A binder for this lysozyme from an unclassified Acidiphilium has to cover a chemically mixed surface. Acidic side chains lie close to an arginine, aromatic rings sit beside glycines, and loops expose backbone groups that trade away water when they are buried. The problem is deciding where to offer a polar partner and where to offer plain hydrocarbon.

Target sequence: MSETTTDPALALACGLARQFEGCVLHPYQDPGGIWTIGYGATWLLDGSEVTADTPAITQADADVLLSKQMADFLRDVDGLVTVPLNPNQAAALTDFAFNLGAGALAQSTLLRLLNAGDYAGAAGQFPLWVHQGDQVLPGLVRRRRAERYLFEKPWHDTDPA

Starting minibinder, 63 residues: SRRELYRLAGEVYLKAVESDDPEEAFRYGKRVVSEYRKRSGPENARRLLYYVIKGFRYKFGLR

Structure prediction before any mutation:
């Protein structure tokens, strides 16, 4: 798949992340004590780690950081998936990897089914990724539902991102 | 290589899934990242660390 198909996928993935991620413009620690900023970032555009001393950023900075990070995840999706994807599918998978980590996608039944050409089976896997320990989290249910809807949505060459 | 990155991320994810001790799981992930840094450089190590953090956040209830 050429680089020209990644622009709509990137925009769509960022849209999903903005819908489901909080954005905080100053450093804060997540519940695990990890310094975080923007849409869940742990590093800045210059490659440095977020710390207690990290200066506040603007919304524009947070958006650029999100876009750069999402582009990395889209590249991960391209590296892991061996079958054709339309931009909707690529974006859904990219948000999935962004939320859960590329390691989770790499180990998933979702990816195995997809790479075997079973797109419908892969779509059916999104709803399973809703647990924190033994508890189903409504926010994860909503996010997986949005990802699945996008994954199953037909793409037309003239569709806007 | 990118395949090694994904393999290592998967291994750390599986360790986190199998662990009931968040501190131990994170220490394991950091060791993997440290060794990877030696072979693949700081940029690739940063990416692996972020994947470790994402999996950790998911597994241990960090939203």
């Amino acid at each position: 798949m050429s680089e020209t198909t990644t622009d709509p996928a990137l925009a769509l993935a960022c849209g999903l992340a903005r819908q489901f991620e909080g954005c905080v413009l100053h450093p804060y620690q997540d519940p695990g004590g990890i310094w975080t900023i923007g849409y869940g970032a742990t590093w800045l555009l210059d490659g440095s780690e977020v710390t207690a001393d990290t200066p506040a950023i603007t919304q524009a900075d947070a958006d650029v950081l999100l876009s750069k990070q999402m582009a990395d995840f889209l590249r991960d999706v391209d590296g892991l998936v061996t079958v054709p994807l339309n931009p909707n599918q690529a974006a859904a998978l990219t948000d999935f990897a962004f939320n859960l980590g590329a390691g989770a996608l790499a180990q998933s039944t979702l990816l195995r089914l997809l790479n075997a050409g079973d797109y419908a089976g892969a779509a059916g896997q999104f709803p399973l990724w809703v647990h924190q320990g033994d508890q189903v989290l409504p926010g994860l249910v909503r996010r997986r539902r949005a990802e699945r809807y996008l994954f199953e949505k037909p793409w037309h060459d003239t569709d806007p991102a | 290589s990118r395949r090694e990155l994904y393999r290592l991320a998967g291994e750390v994810y599986l360790k986190a899934v199998e662990s009931d001790d968040p501190e131990e799981a994170f220490r394991y992930g950091k060791r993997v990242v440290s060794e990877y840094r030696k072979r693949s450089g700081p940029e690739n190590a940063r990416r692996l660390l972020y994947y470790v953090i994402k999996g950790f956040r998911y597994k241990f209830g960090l939203r």

The binder meets the target mainly through helices 1 and 3, and each mutant is built on the running best and compared with it. All structures and outcomes here are computed predictions, and none comes from an assay.

R57S ranks worse than the starting design. On helix 3, the arginine forms a salt bridge with the target's D30 and hydrogen-bonds to its T36 and G40 backbone. Serine has neither the charge nor the reach, which probably explains the drop, though the mutant cannot be placed reliably on the target.

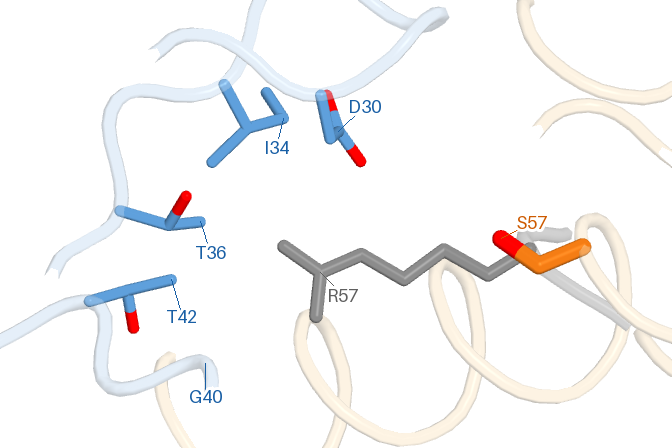
R57S near target D30, T36 and G40, with the old side chain gray, the new one orange and target residues blue. In every panel, a dashed line is a polar contact in that particular model; some don't hold up in repeat predictions, and the text doesn't count them.

G61I leaves the ranking about the same. This loop glycine only grazes the target's Q132, whereas isoleucine lies against target P31 and G32 and makes a backbone hydrogen bond to Q132. The added contacts bring no evident gain, so the substitution is not kept.

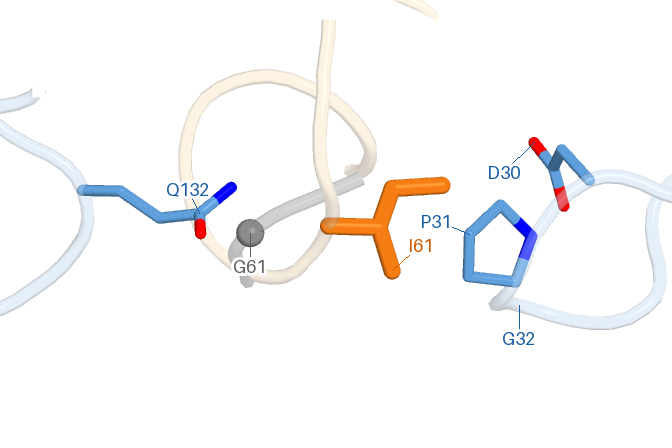
G61I beside target P31, G32 and Q132.

Y13R is predicted to weaken binding greatly. The helix 1 tyrosine rests on the target's G103, A104, Q107 and W129, and with arginine no dependable pose emerges. A flexible, charged chain is presumably a poor replacement for a ring on this largely nonpolar patch.

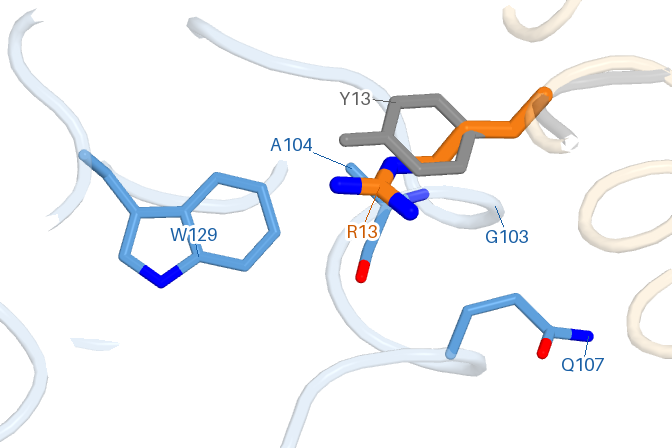
Y13R laid onto the earlier pose, with target G103, A104, Q107 and W129.

With I53Q, the design ranks worse and its placement becomes uncertain. The isoleucine on helix 3 touches the target's I34 and T42, so a polar amide likely gives up a useful hydrophobic contact.

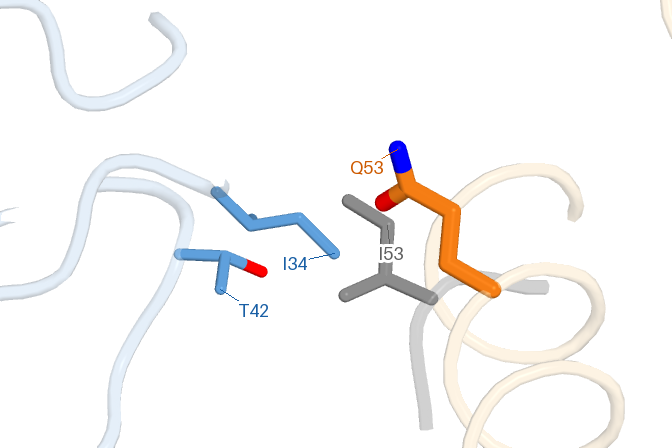
I53Q next to target I34 and T42.

R57P also ranks worse, with no trustworthy pose. Like serine, proline cannot supply the arginine's bonds to target D30, T36 and G40. It may disturb the helix too, but the lost side chain is what both mutants share.

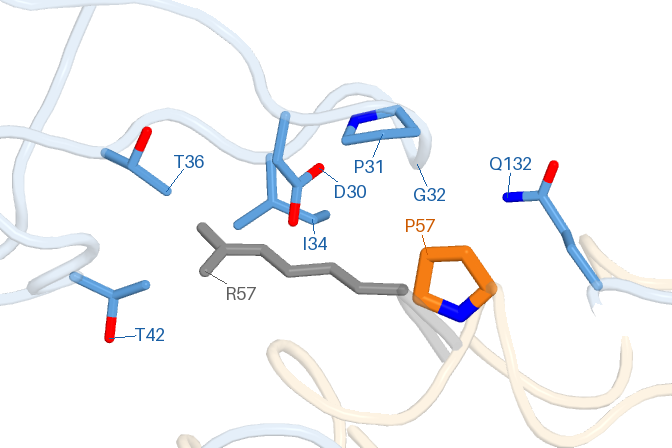
R57P among target D30, P31, I34 and T36.

K54N is predicted to weaken binding. From helix 3, lysine lies along the target's F98 and G101 and hydrogen-bonds to the F98 backbone. Asparagine may be too short to do the same, although the modelled complex is too uncertain to show this.

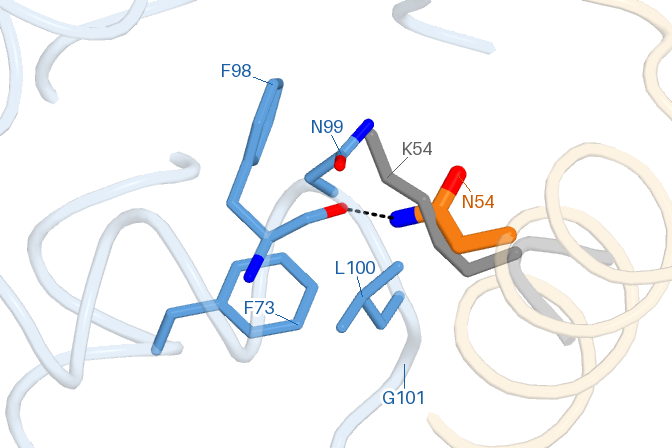
K54N facing target F98, N99, L100 and G101.

A9L+Y13R ranks far worse and yields no reliable placement. A9, on helix 1, only brushes the target's G103. Because Y13R alone already causes a large drop, the result says little about leucine at position 9.

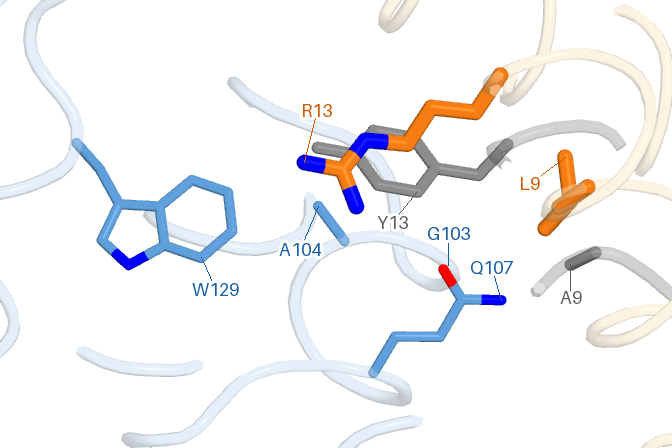
A9L+Y13R near target G103, A104, Q107 and W129.

For R2M+R46F, the prediction is weaker binding. R2 on helix 1 forms a salt bridge with the target's D76 despite the nearby like charge of its R75, while R46 on helix 3 leans on target W43. Methionine relieves that repulsion but forfeits the bridge. The new pose is uncertain, and neither substitution can be singled out.

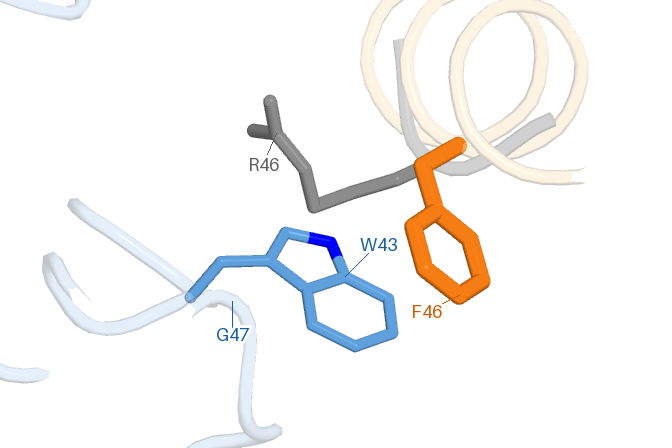
R46F beside target W43 and G47.

Y50S makes little difference to the ranking and is not kept. The helix 3 tyrosine contacts the target's W43, Q69 and F73 and hydrogen-bonds to its G40 backbone, while serine scarcely reaches F73. The binder's K54 gains contact with F73, which might compensate, but so mild a result is surprising.

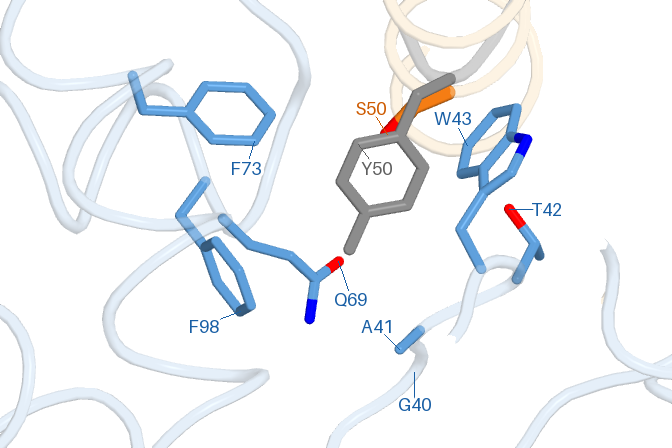
Y50S with target G40, W43, Q69 and F73.

G10P ranks far worse, leaving the binding pose unresolved. The glycine sits within helix 1, lightly touching the target's G103 and Q107. Proline lacks the amide hydrogen a helix needs and adds bulk, so distortion or crowding is a plausible cause.

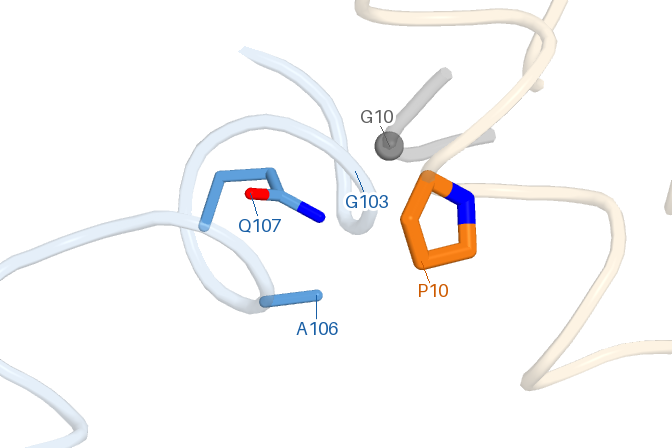
G10P opposite target G103, A106 and Q107.

Y13F ranks better and becomes the running best. The ring stays on the target's G103, A104 and W129, though its Q107 contact drops out of this model, and the binder's K54 picks up target F73. Taken with Y13R, this suggests that the patch favors a nonpolar ring and has no use for the hydroxyl.

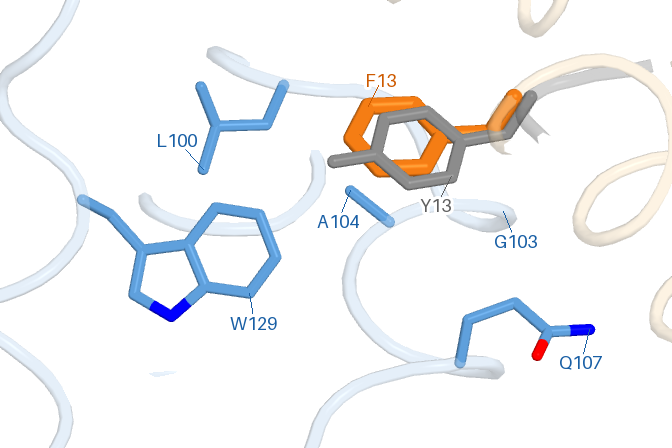
Y13F against target G103, A104, Q107 and W129.

R63Q ranks level with the running best and is set aside. The terminal arginine has no lasting contact, while glutamine touches the target's P31. The binder's G55 gains a backbone hydrogen bond to target L100, and its Y50 loses contact with target Q69, so the changes may cancel.

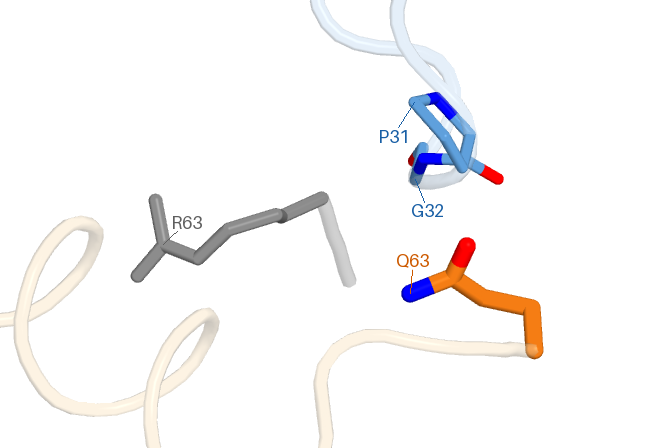
R63Q near target P31 and G32, with the old binder laid onto the new pose.

Y6D+A9E is predicted to weaken binding sharply, and no convincing pose remains. Y6 on helix 1 covers the target's D76, G79 and L80 and hydrogen-bonds to D76, while A9 skims its G103. Removing the ring and bringing carboxylates toward D76 probably costs both packing and charge complementarity, though the share of each substitution is unknown.

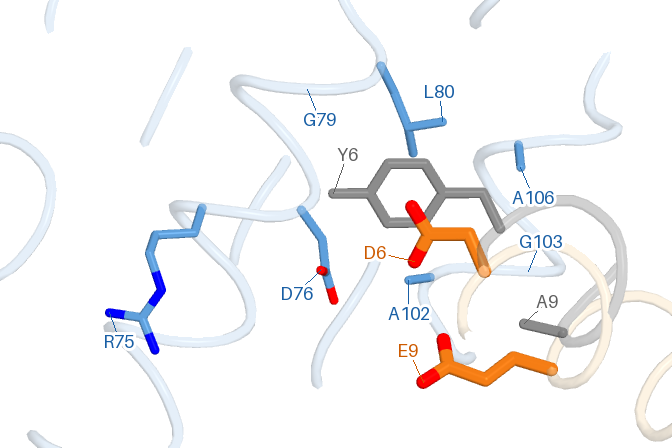
Y6D+A9E near target D76, G79, L80 and G103.

Y6L+Y58F ranks better, and both substitutions are carried forward. Leucine keeps the contacts with target D76, G79 and L80 without tyrosine's hydrogen bond. On helix 3, Y58 touches the target's L100, W129, H131 and L140 and bonds to the H131 backbone. F58 retains W129 and makes a backbone-to-backbone hydrogen bond with target G133.

Nearby, the binder's Y50 trades target Q69 for a hydrogen bond to the F98 backbone, its Y51 gains target G101, and its K54 exchanges target F73 for N99. Helix 3 may be seating itself more favorably, but the credit belongs to the pair.

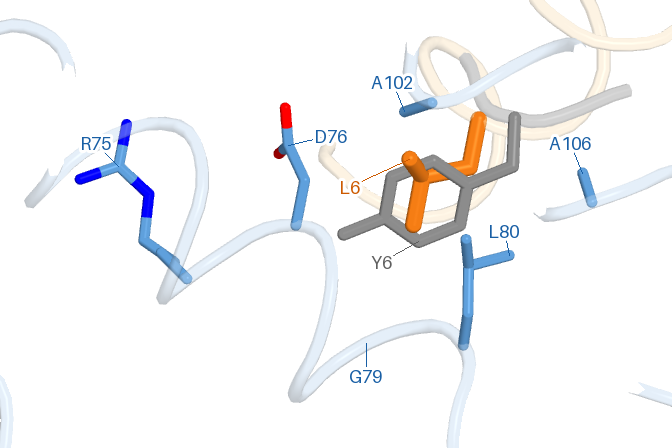
Y6L beside target D76, G79 and L80.

K54I+K59E ranks worse. K54 runs along the target's N99, L100 and G101, and isoleucine keeps L100 and G101 but swaps N99 for F73. Position 59 only grazes target G133 with either charge. The binder's Y50 returns to target Q69 and loses its F98 backbone bond, while its L6 and Y51 also shed contacts. Alongside K54N, this hints that lysine's reach and amine matter, though K59E could contribute.

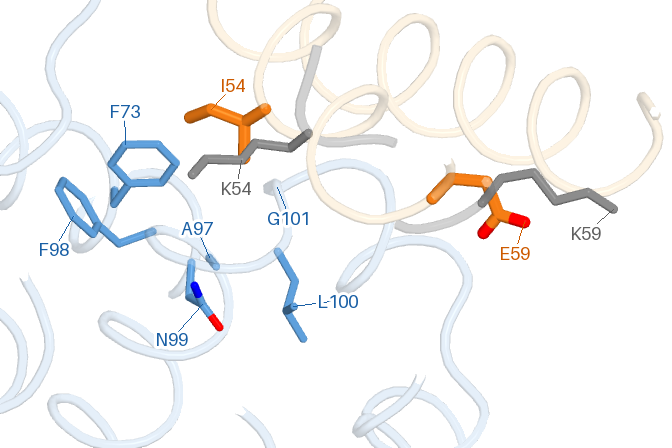
K54I+K59E, with target F73, N99, L100 and G101.

Weaker binding is predicted for L14Q. Either side chain on helix 1 touches the target's Q107. The binder's R2 and R47 gain polar contacts with target D72, but its Y50 again loses the F98 backbone bond. A small shift of the whole binder could be responsible, since the local contact explains little.

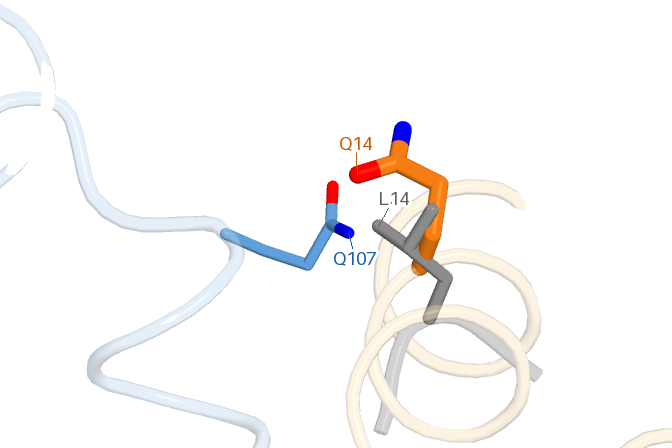
L14Q next to target Q107.

Y36F is predicted to strengthen binding and joins the running best. Neither residue at this helix 2 position makes a persistent contact with the target, so the interface does not explain the gain. Better packing within the binder is one possibility.

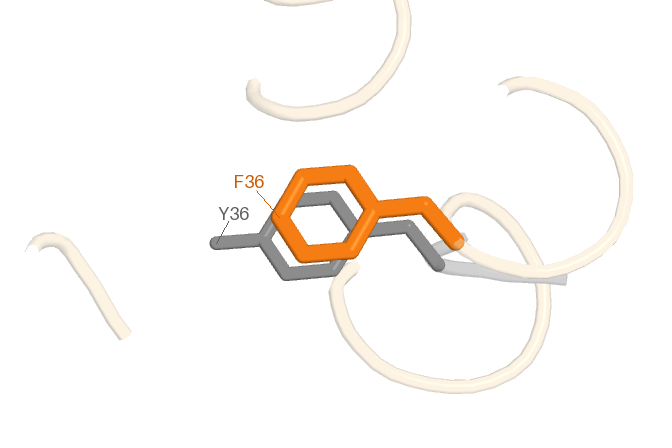
Y36F, with no target residue close enough to be drawn.

Y50Q ranks worse. Tyrosine here touches the target's F73 and bonds to its F98 backbone, whereas glutamine lies against target W43. The binder's K54 takes over the F98 bond and leaves N99. Serine was tolerated in the starting design, so tyrosine's value may depend on the arrangement that follows Y6L+Y58F, or glutamine may fit badly in its own right.

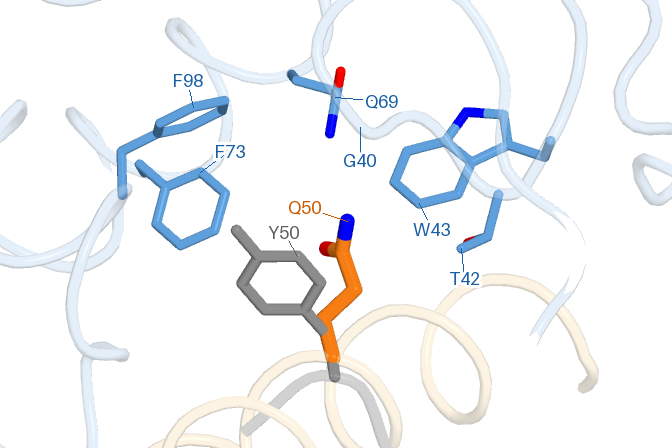
Y50Q among target W43, F73 and F98.

N44L+G55T ranks far worse. Both positions are on helix 3 and have no stable target contact beforehand. L44 still has none, and T55 just reaches the target's L100. The binder's G10 loses a backbone hydrogen bond to target Q107, its Y51 leaves target G101, and the F98 bond again passes from Y50 to K54. A branched side chain replacing glycine might displace the helix, but N44L cannot be excluded as a cause.

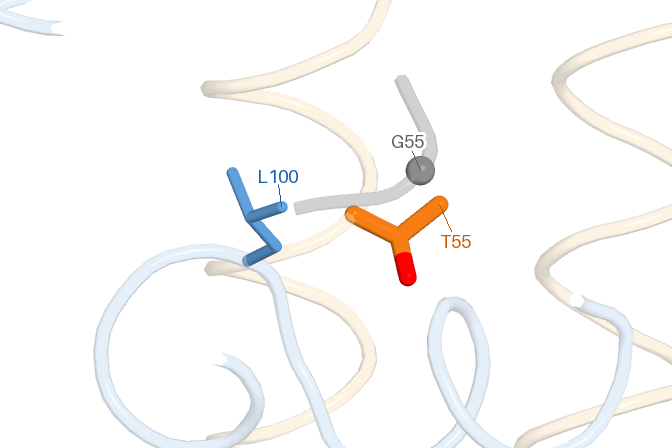
G55T beside target L100.

The best design overall is Y6L+Y13F+Y36F+Y58F, which ranks far better than the start and has a confidently predicted interface.

Final sequence: SRRELLRLAGEVFLKAVESDDPEEAFRYGKRVVSEFRKRSGPENARRLLYYVIKGFRFKFGLR

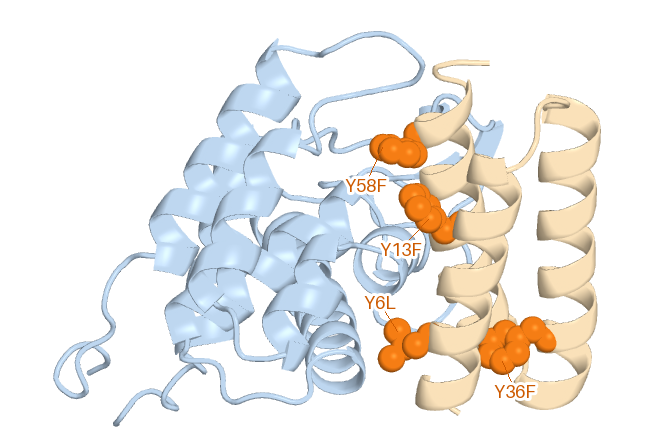
The final complex, with the target pale blue, the binder pale orange and side chains that differ from the start as orange spheres.

On helix 1, the predictions favor nonpolar side chains: leucine at 6 over the target's D76, G79 and L80, phenylalanine at 13 over its G103, A104 and W129, and leucine at 14. On helix 3, they favor hydrophobic I53 against target I34, a long lysine at 54 along target N99 to G101, and F58 on target W129, although F58 is tested only together with L6. Tyrosine at 50 is preferred to glutamine in the final arrangement, and phenylalanine is preferred at 36, away from the interface.

Polar contacts center on the target's D76, which makes salt bridges with the binder's R2 and R47 and a hydrogen bond with its Y51, though none of these is tested alone. Arginine at 57 outranks both replacements in the starting design, even if the final model shows it against target P31 instead of D30.

The predictions argue against arginine at 13, proline at 10, and glutamine at 14 or 53. They also disfavor the acidic pair at 6 and 9 and the combination of leucine at 44 with threonine at 55. Extra contacts from the binder's C-terminal loop bring no predicted benefit.